The target is a DUF2442 domain-containing protein from Streptomyces.

Target sequence: MEHAPILVHRISPTGGRRVVIRIRGVDTVLGMAFSDADLIEFLRRIDIPDPDELVLGDSEVIAWQGGQPHQYEETGPA

Starting nanobody, numbered sequentially along the chain: EVQLVESGGGLVQAGGSLRLSCVASGISLKYQYLAWYRQPPGNERDWVATIFFKIILYADSVKGRFTVSRDNAKNTLYLQMNSLEPEDTATYYCWDNLREIWGQGTLVTVSS

All structures and binding effects described here are computed predictions, not measurements.

Where does a design with Y33M, R99Y and E100Q land relative to the starting nanobody?

Result: Far above it in predicted binding. In CDR1, M33 keeps tyrosine's contacts with target P5 and I23 but leaves H3. In CDR3, Y99 trades a salt bridge to target E60 for a hydrogen bond and reaches M1, while Q100 touches H3 without glutamate's hydrogen bond. Binder Y31 also gains contacts with target I48, V61 and the D50 backbone. No substitution can take the credit yet. All three carry forward into the template, the best design so far, on which each new design is built.

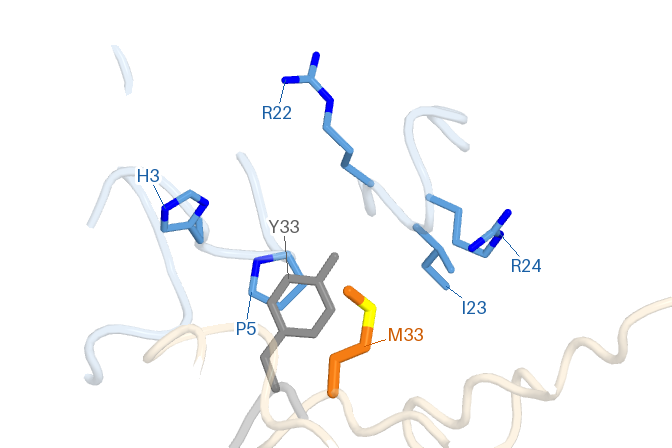
Y33M near target H3, P5 and I23, with the old side chain gray, the new one orange and target residues blue. These views use one predicted model apiece and draw its polar contacts as dashes; the text counts only contacts that most of the models share.

Does Y31K weaken binding?

Result: Yes, it is predicted to. In CDR1, Y31 lies against target I48, P49, L54 and V61 and hydrogen-bonds to the backbone of P49 and D50. Lysine keeps only L54. This greasy patch with a polar edge probably suits tyrosine's ring and hydroxyl better than a charged chain.

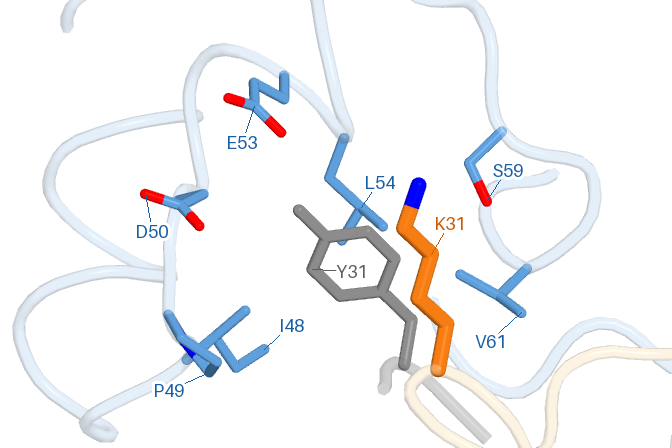
Y31K beside target I48, P49, D50, L54 and V61.

Would restoring glutamate with Q100E be a step backward?

Result: Yes, predicted binding worsens sharply. E100 regains its hydrogen bond to target H3, while binder L98 loses target M1. The new bond evidently does not compensate, perhaps because a negative charge is unwelcome on a surface that includes target E60. This reversal supports Q100 as a contributor to the first gain.

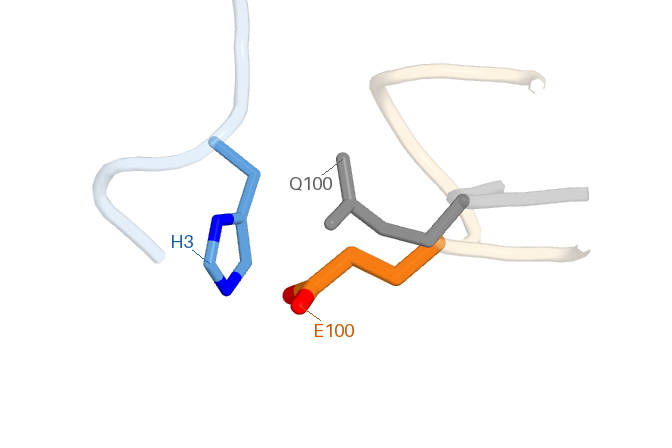
Q100E beside target H3.

Where does M33F land relative to the template?

Result: Far below it in the predictions. M33 rests against target P5 and I23, but the phenylalanine design cannot be placed reliably, so its contacts are unknown. Both residues are hydrophobic, which suggests that a rigid ring fits less well than a flexible chain.

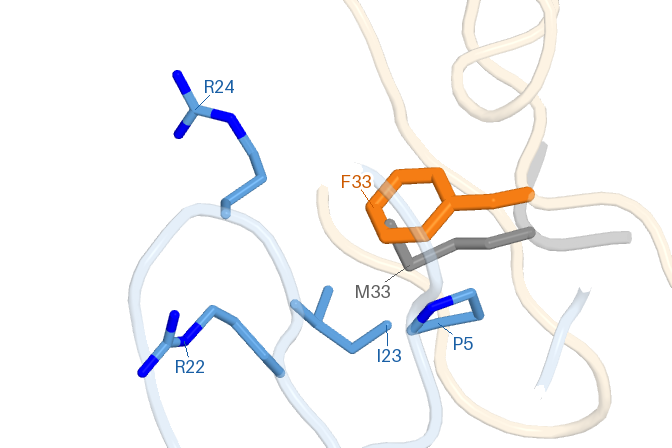
M33F near target P5, I23 and R24.

Do K30R, M33Y and L98G together weaken binding?

Result: Yes, the predicted loss is large. In the template, K30 forms a salt bridge with target D50, M33 meets P5 and I23, and L98 touches M1 and E60. The new design has no trustworthy bound arrangement. Arginine keeps the charge, tyrosine adds a ring and glycine removes a side chain, but their effects cannot be separated.

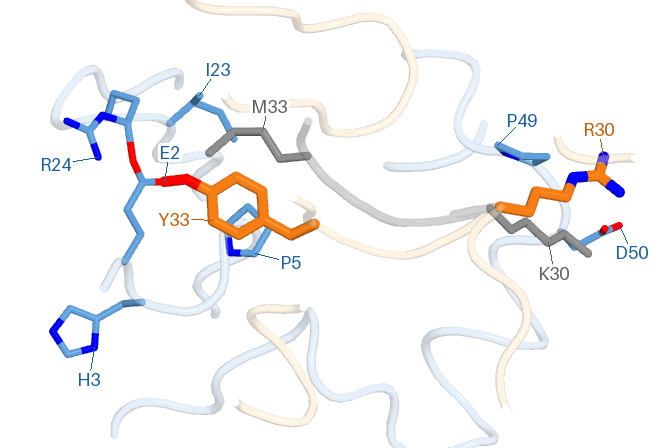
M33Y and K30R with target P5, I23, P49 and D50.

Would F53Q be a step backward?

Result: No, the prediction is more like standing still, and the template stays. In CDR2, F53 covers target D47, I48 and P49, whereas glutamine touches only I48. The ring's extra contacts seem to add little.

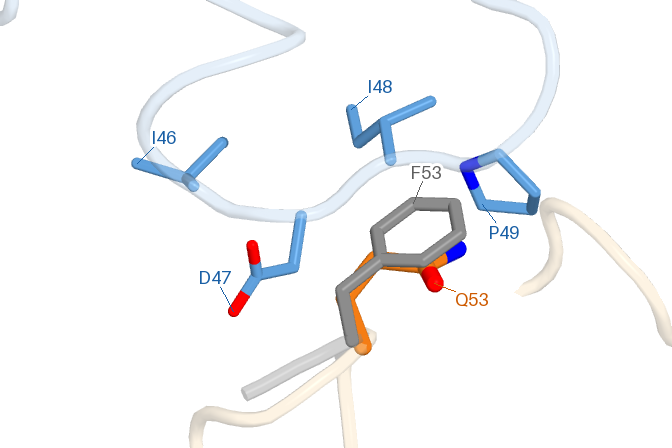
F53Q beside target D47, I48 and P49.

Where does M33Y alone land relative to the template?

Result: Far below it in predicted binding. Tyrosine keeps target P5 and I23 and adds a hydrogen bond to the R24 backbone. However, binder Y31 loses target I48 and its bonds to the P49 and D50 backbone. A ring at 33 may shift how CDR1 sits, which would fit the phenylalanine result too. M33 thus also appears to contribute to the first gain.

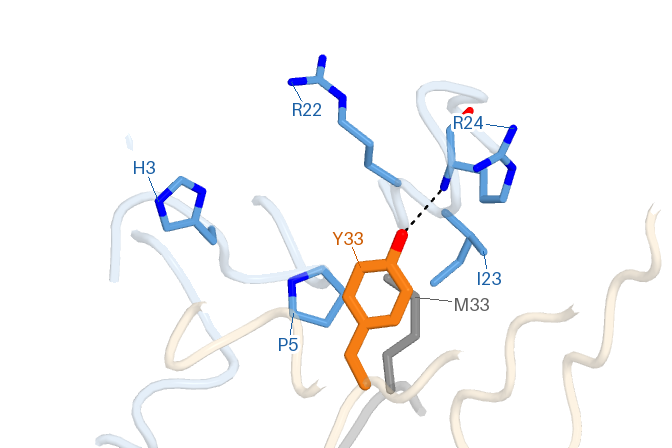
M33Y near target P5, I23 and R24.

Do F53V, I55F and L98Y together weaken binding?

Result: Yes, according to the prediction. V53 keeps only target I48, while F55 adds I46 to isoleucine's contact with I23. Y98 gives up target M1 and hydrogen-bonds to E60, as binder Y99 loses its own bond to that residue. The tyrosines may compete, but no single substitution can be blamed.

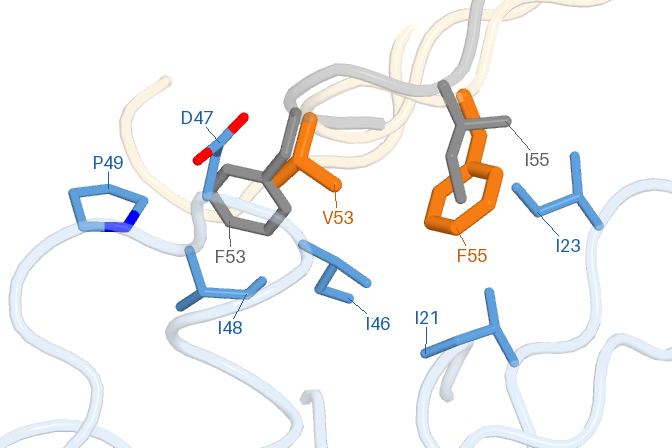
F53V and I55F near target I23, I46, I48 and P49.

Would L98F be a step backward?

Result: Yes, a large one in the predictions. Leucine touches target M1 and E60, while phenylalanine keeps only E60. A flat ring may fit beside the target's N-terminus less well than a branched chain, though one lost contact hardly explains the size of the drop.

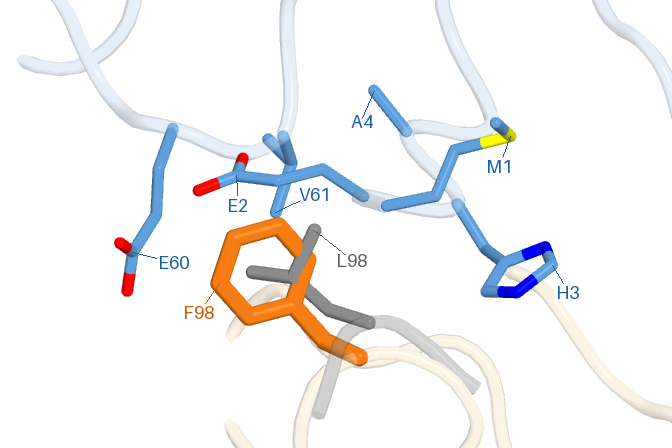
L98F near target M1, H3 and E60.

Where does K54Q land relative to the template?

Result: On par in predicted binding, so lysine stays. In CDR2, K54 touches target I46 and D47 and hydrogen-bonds to the R45 backbone. Glutamine keeps D47 and bonds to the I46 backbone instead. Binder K30 also loses its salt bridge to target D50, so neither that bridge nor a charge at 54 looks essential.

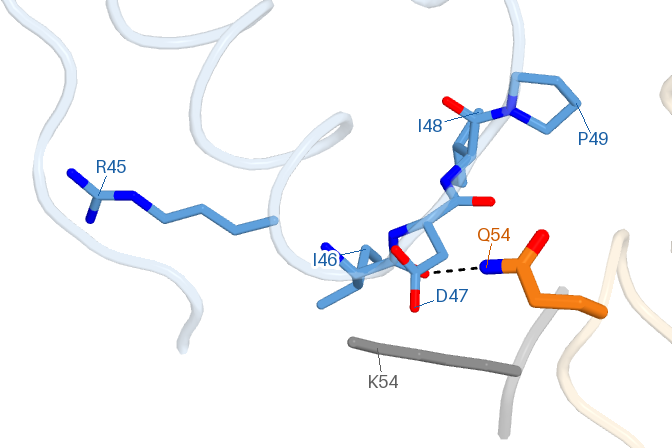
K54Q beside target R45, I46 and D47.

Does F52T weaken binding?

Result: Yes, predicted binding falls steeply. In CDR2, F52 nestles among target P5, I6, I21 and I23. With threonine, the modelled placement is too uncertain to read contacts from. A small polar side chain probably leaves this hydrophobic cluster unfilled.

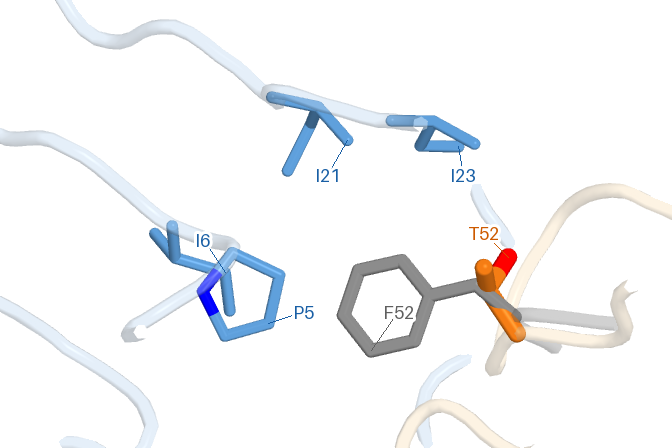
F52T near target P5, I6, I21 and I23, with the variant laid onto the earlier design's pose.

Would L98H be a step backward?

Result: Yes, binding is predicted to be much worse. Histidine hydrogen-bonds to target E60 but loses M1, and binder K30 and Y31 shed contacts around target I48 and P49. Every ring tried at 98 loses M1, suggesting that leucine's shape matters more than an added polar bond.

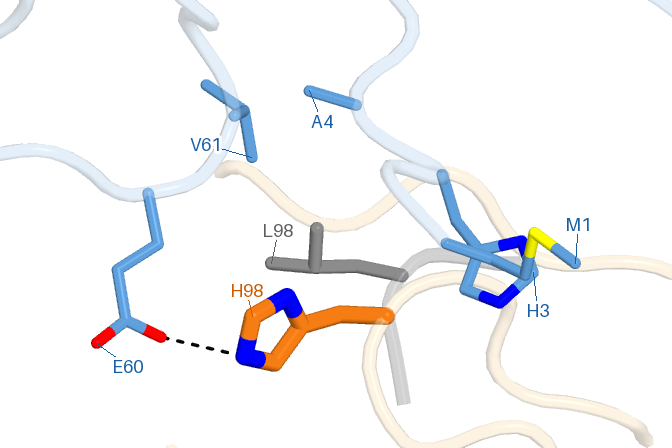
L98H near target M1, H3 and E60.

Where does a design with K30R, Y31L and F53W land relative to the template?

Result: Far below it in the predictions. R30 preserves the salt bridge to target D50, and W53 keeps phenylalanine's contacts while adding a bond to the D47 backbone. L31 retains target I48, P49 and L54 but loses V61 and tyrosine's hydrogen bonds. Binder K54 also leaves target I46 and D47. Losing Y31 is a plausible cause, given Y31K, but is not isolated here.

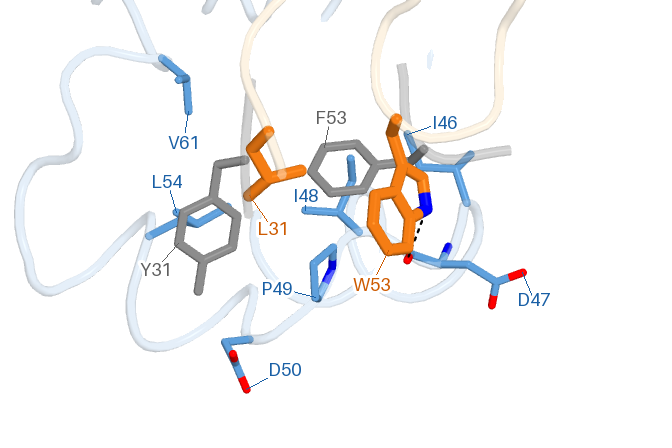
Y31L and F53W near target D47, I48, P49 and L54.

Does L57R weaken binding?

Result: No, it is predicted to strengthen it. In CDR2, leucine only grazes target I23. Arginine lies along I23 and V26 and hydrogen-bonds to the I23 backbone, while binder I55 gains target I46. A long chain with a hydrogen-bonding tip seems well suited to this target strand. This design becomes the template.

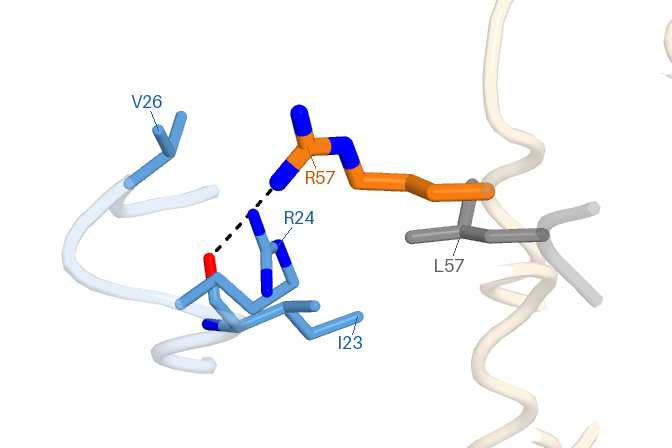
L57R beside target I23, R24 and V26.

Would R57I be a step backward?

Result: Yes, predicted binding worsens greatly. Isoleucine touches target R24 but loses I23, V26 and the backbone bond. Binder K30 and Y31 also lose some contacts, although Y31 finds a bond to target E53. Like leucine, isoleucine lacks the reach and polar tip that probably favor arginine.

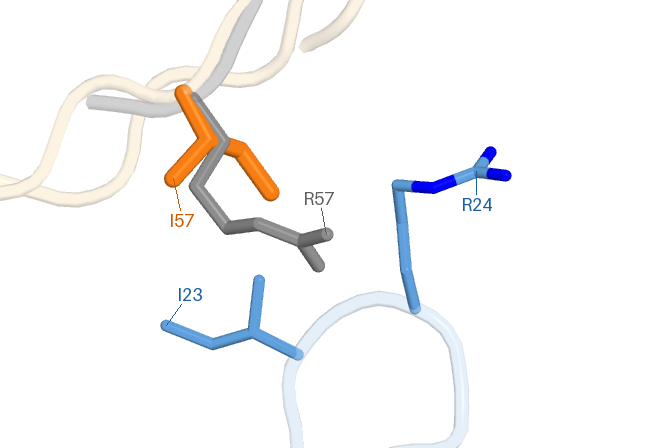
R57I near target I23 and R24, with the old binder laid onto the new pose.

Where does a design with M33V, F53R and I55W land relative to the template?

Result: Far below it in predicted binding. In the template, M33 meets target P5 and I23, F53 covers D47 to P49, and I55 touches I21, I23 and I46. No dependable complex emerges for the new design. A shorter chain, a new charge and a bulky ring arrive together, so the cause stays open.

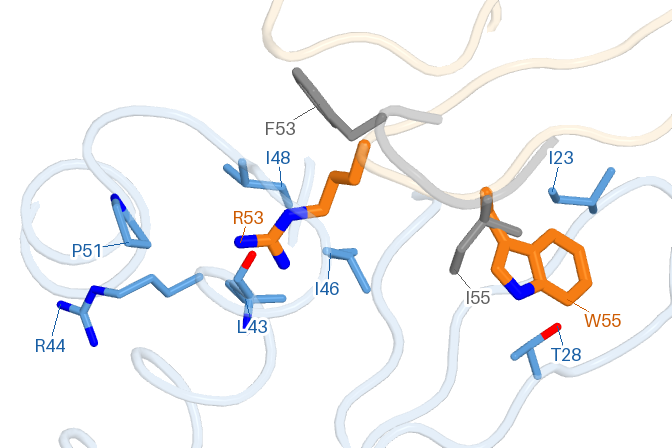
I55W and F53R near target I23, I46 and I48, with the variant laid onto the earlier design's pose.

Does K54R weaken binding?

Result: No, predicted binding looks unaffected, and lysine stays. Arginine keeps the contacts with target I46 and D47, including a backbone-to-backbone bond with I46. It adds a salt bridge to D47, and binder K30 gains one to target E53. These charge pairs bring no clear benefit, perhaps because water competes for them.

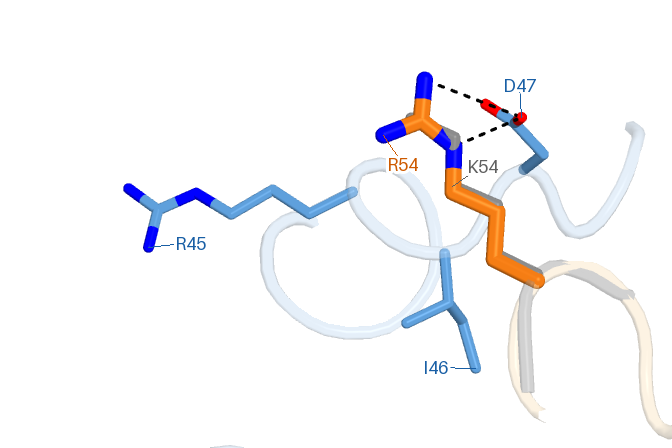
K54R beside target R45, I46 and D47.

The best design overall carries Y33M, L57R, R99Y and E100Q. It is predicted to bind far better than the starting nanobody, and its interface is modelled with confidence.

Final sequence: EVQLVESGGGLVQAGGSLRLSCVASGISLKYQMLAWYRQPPGNERDWVATIFFKIIRYADSVKGRFTVSRDNAKNTLYLQMNSLEPEDTATYYCWDNLYQIWGQGTLVTVSS

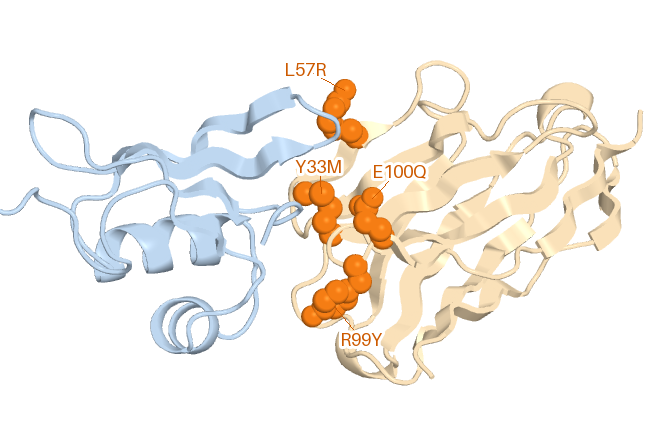
The whole final complex, with the target pale blue, the binder pale orange and side chains that differ from the start as orange spheres.

For this target, the predictions favor well-fitted hydrophobic contacts edged by hydrogen bonds to its backbone. The large aromatic F52 occupies the cluster around target P5, I6 and I21, with flexible M33 alongside at P5 and I23. Binder Y31 covers target I48, P49, L54 and V61 while bonding to the nearby backbone. Long, polar-tipped R57 reaches target V26 and the I23 backbone.

In CDR3, the predictions favor aliphatic L98 against target M1 and E60, and neutral Q100 against H3. Binder Y99 hydrogen-bonds to target E60, but its own contribution is never isolated. Binder positions 53 and 54 are more tolerant: either accepts glutamine, and 54 also accepts arginine.

The predictions argue against rings at binder positions 33 and 98, lysine at 31, a small polar residue at 52, shorter hydrophobic chains at 57 and a negative charge at 100. An extra hydrogen bond or salt bridge is not enough to improve predicted binding, especially when contacts elsewhere are lost.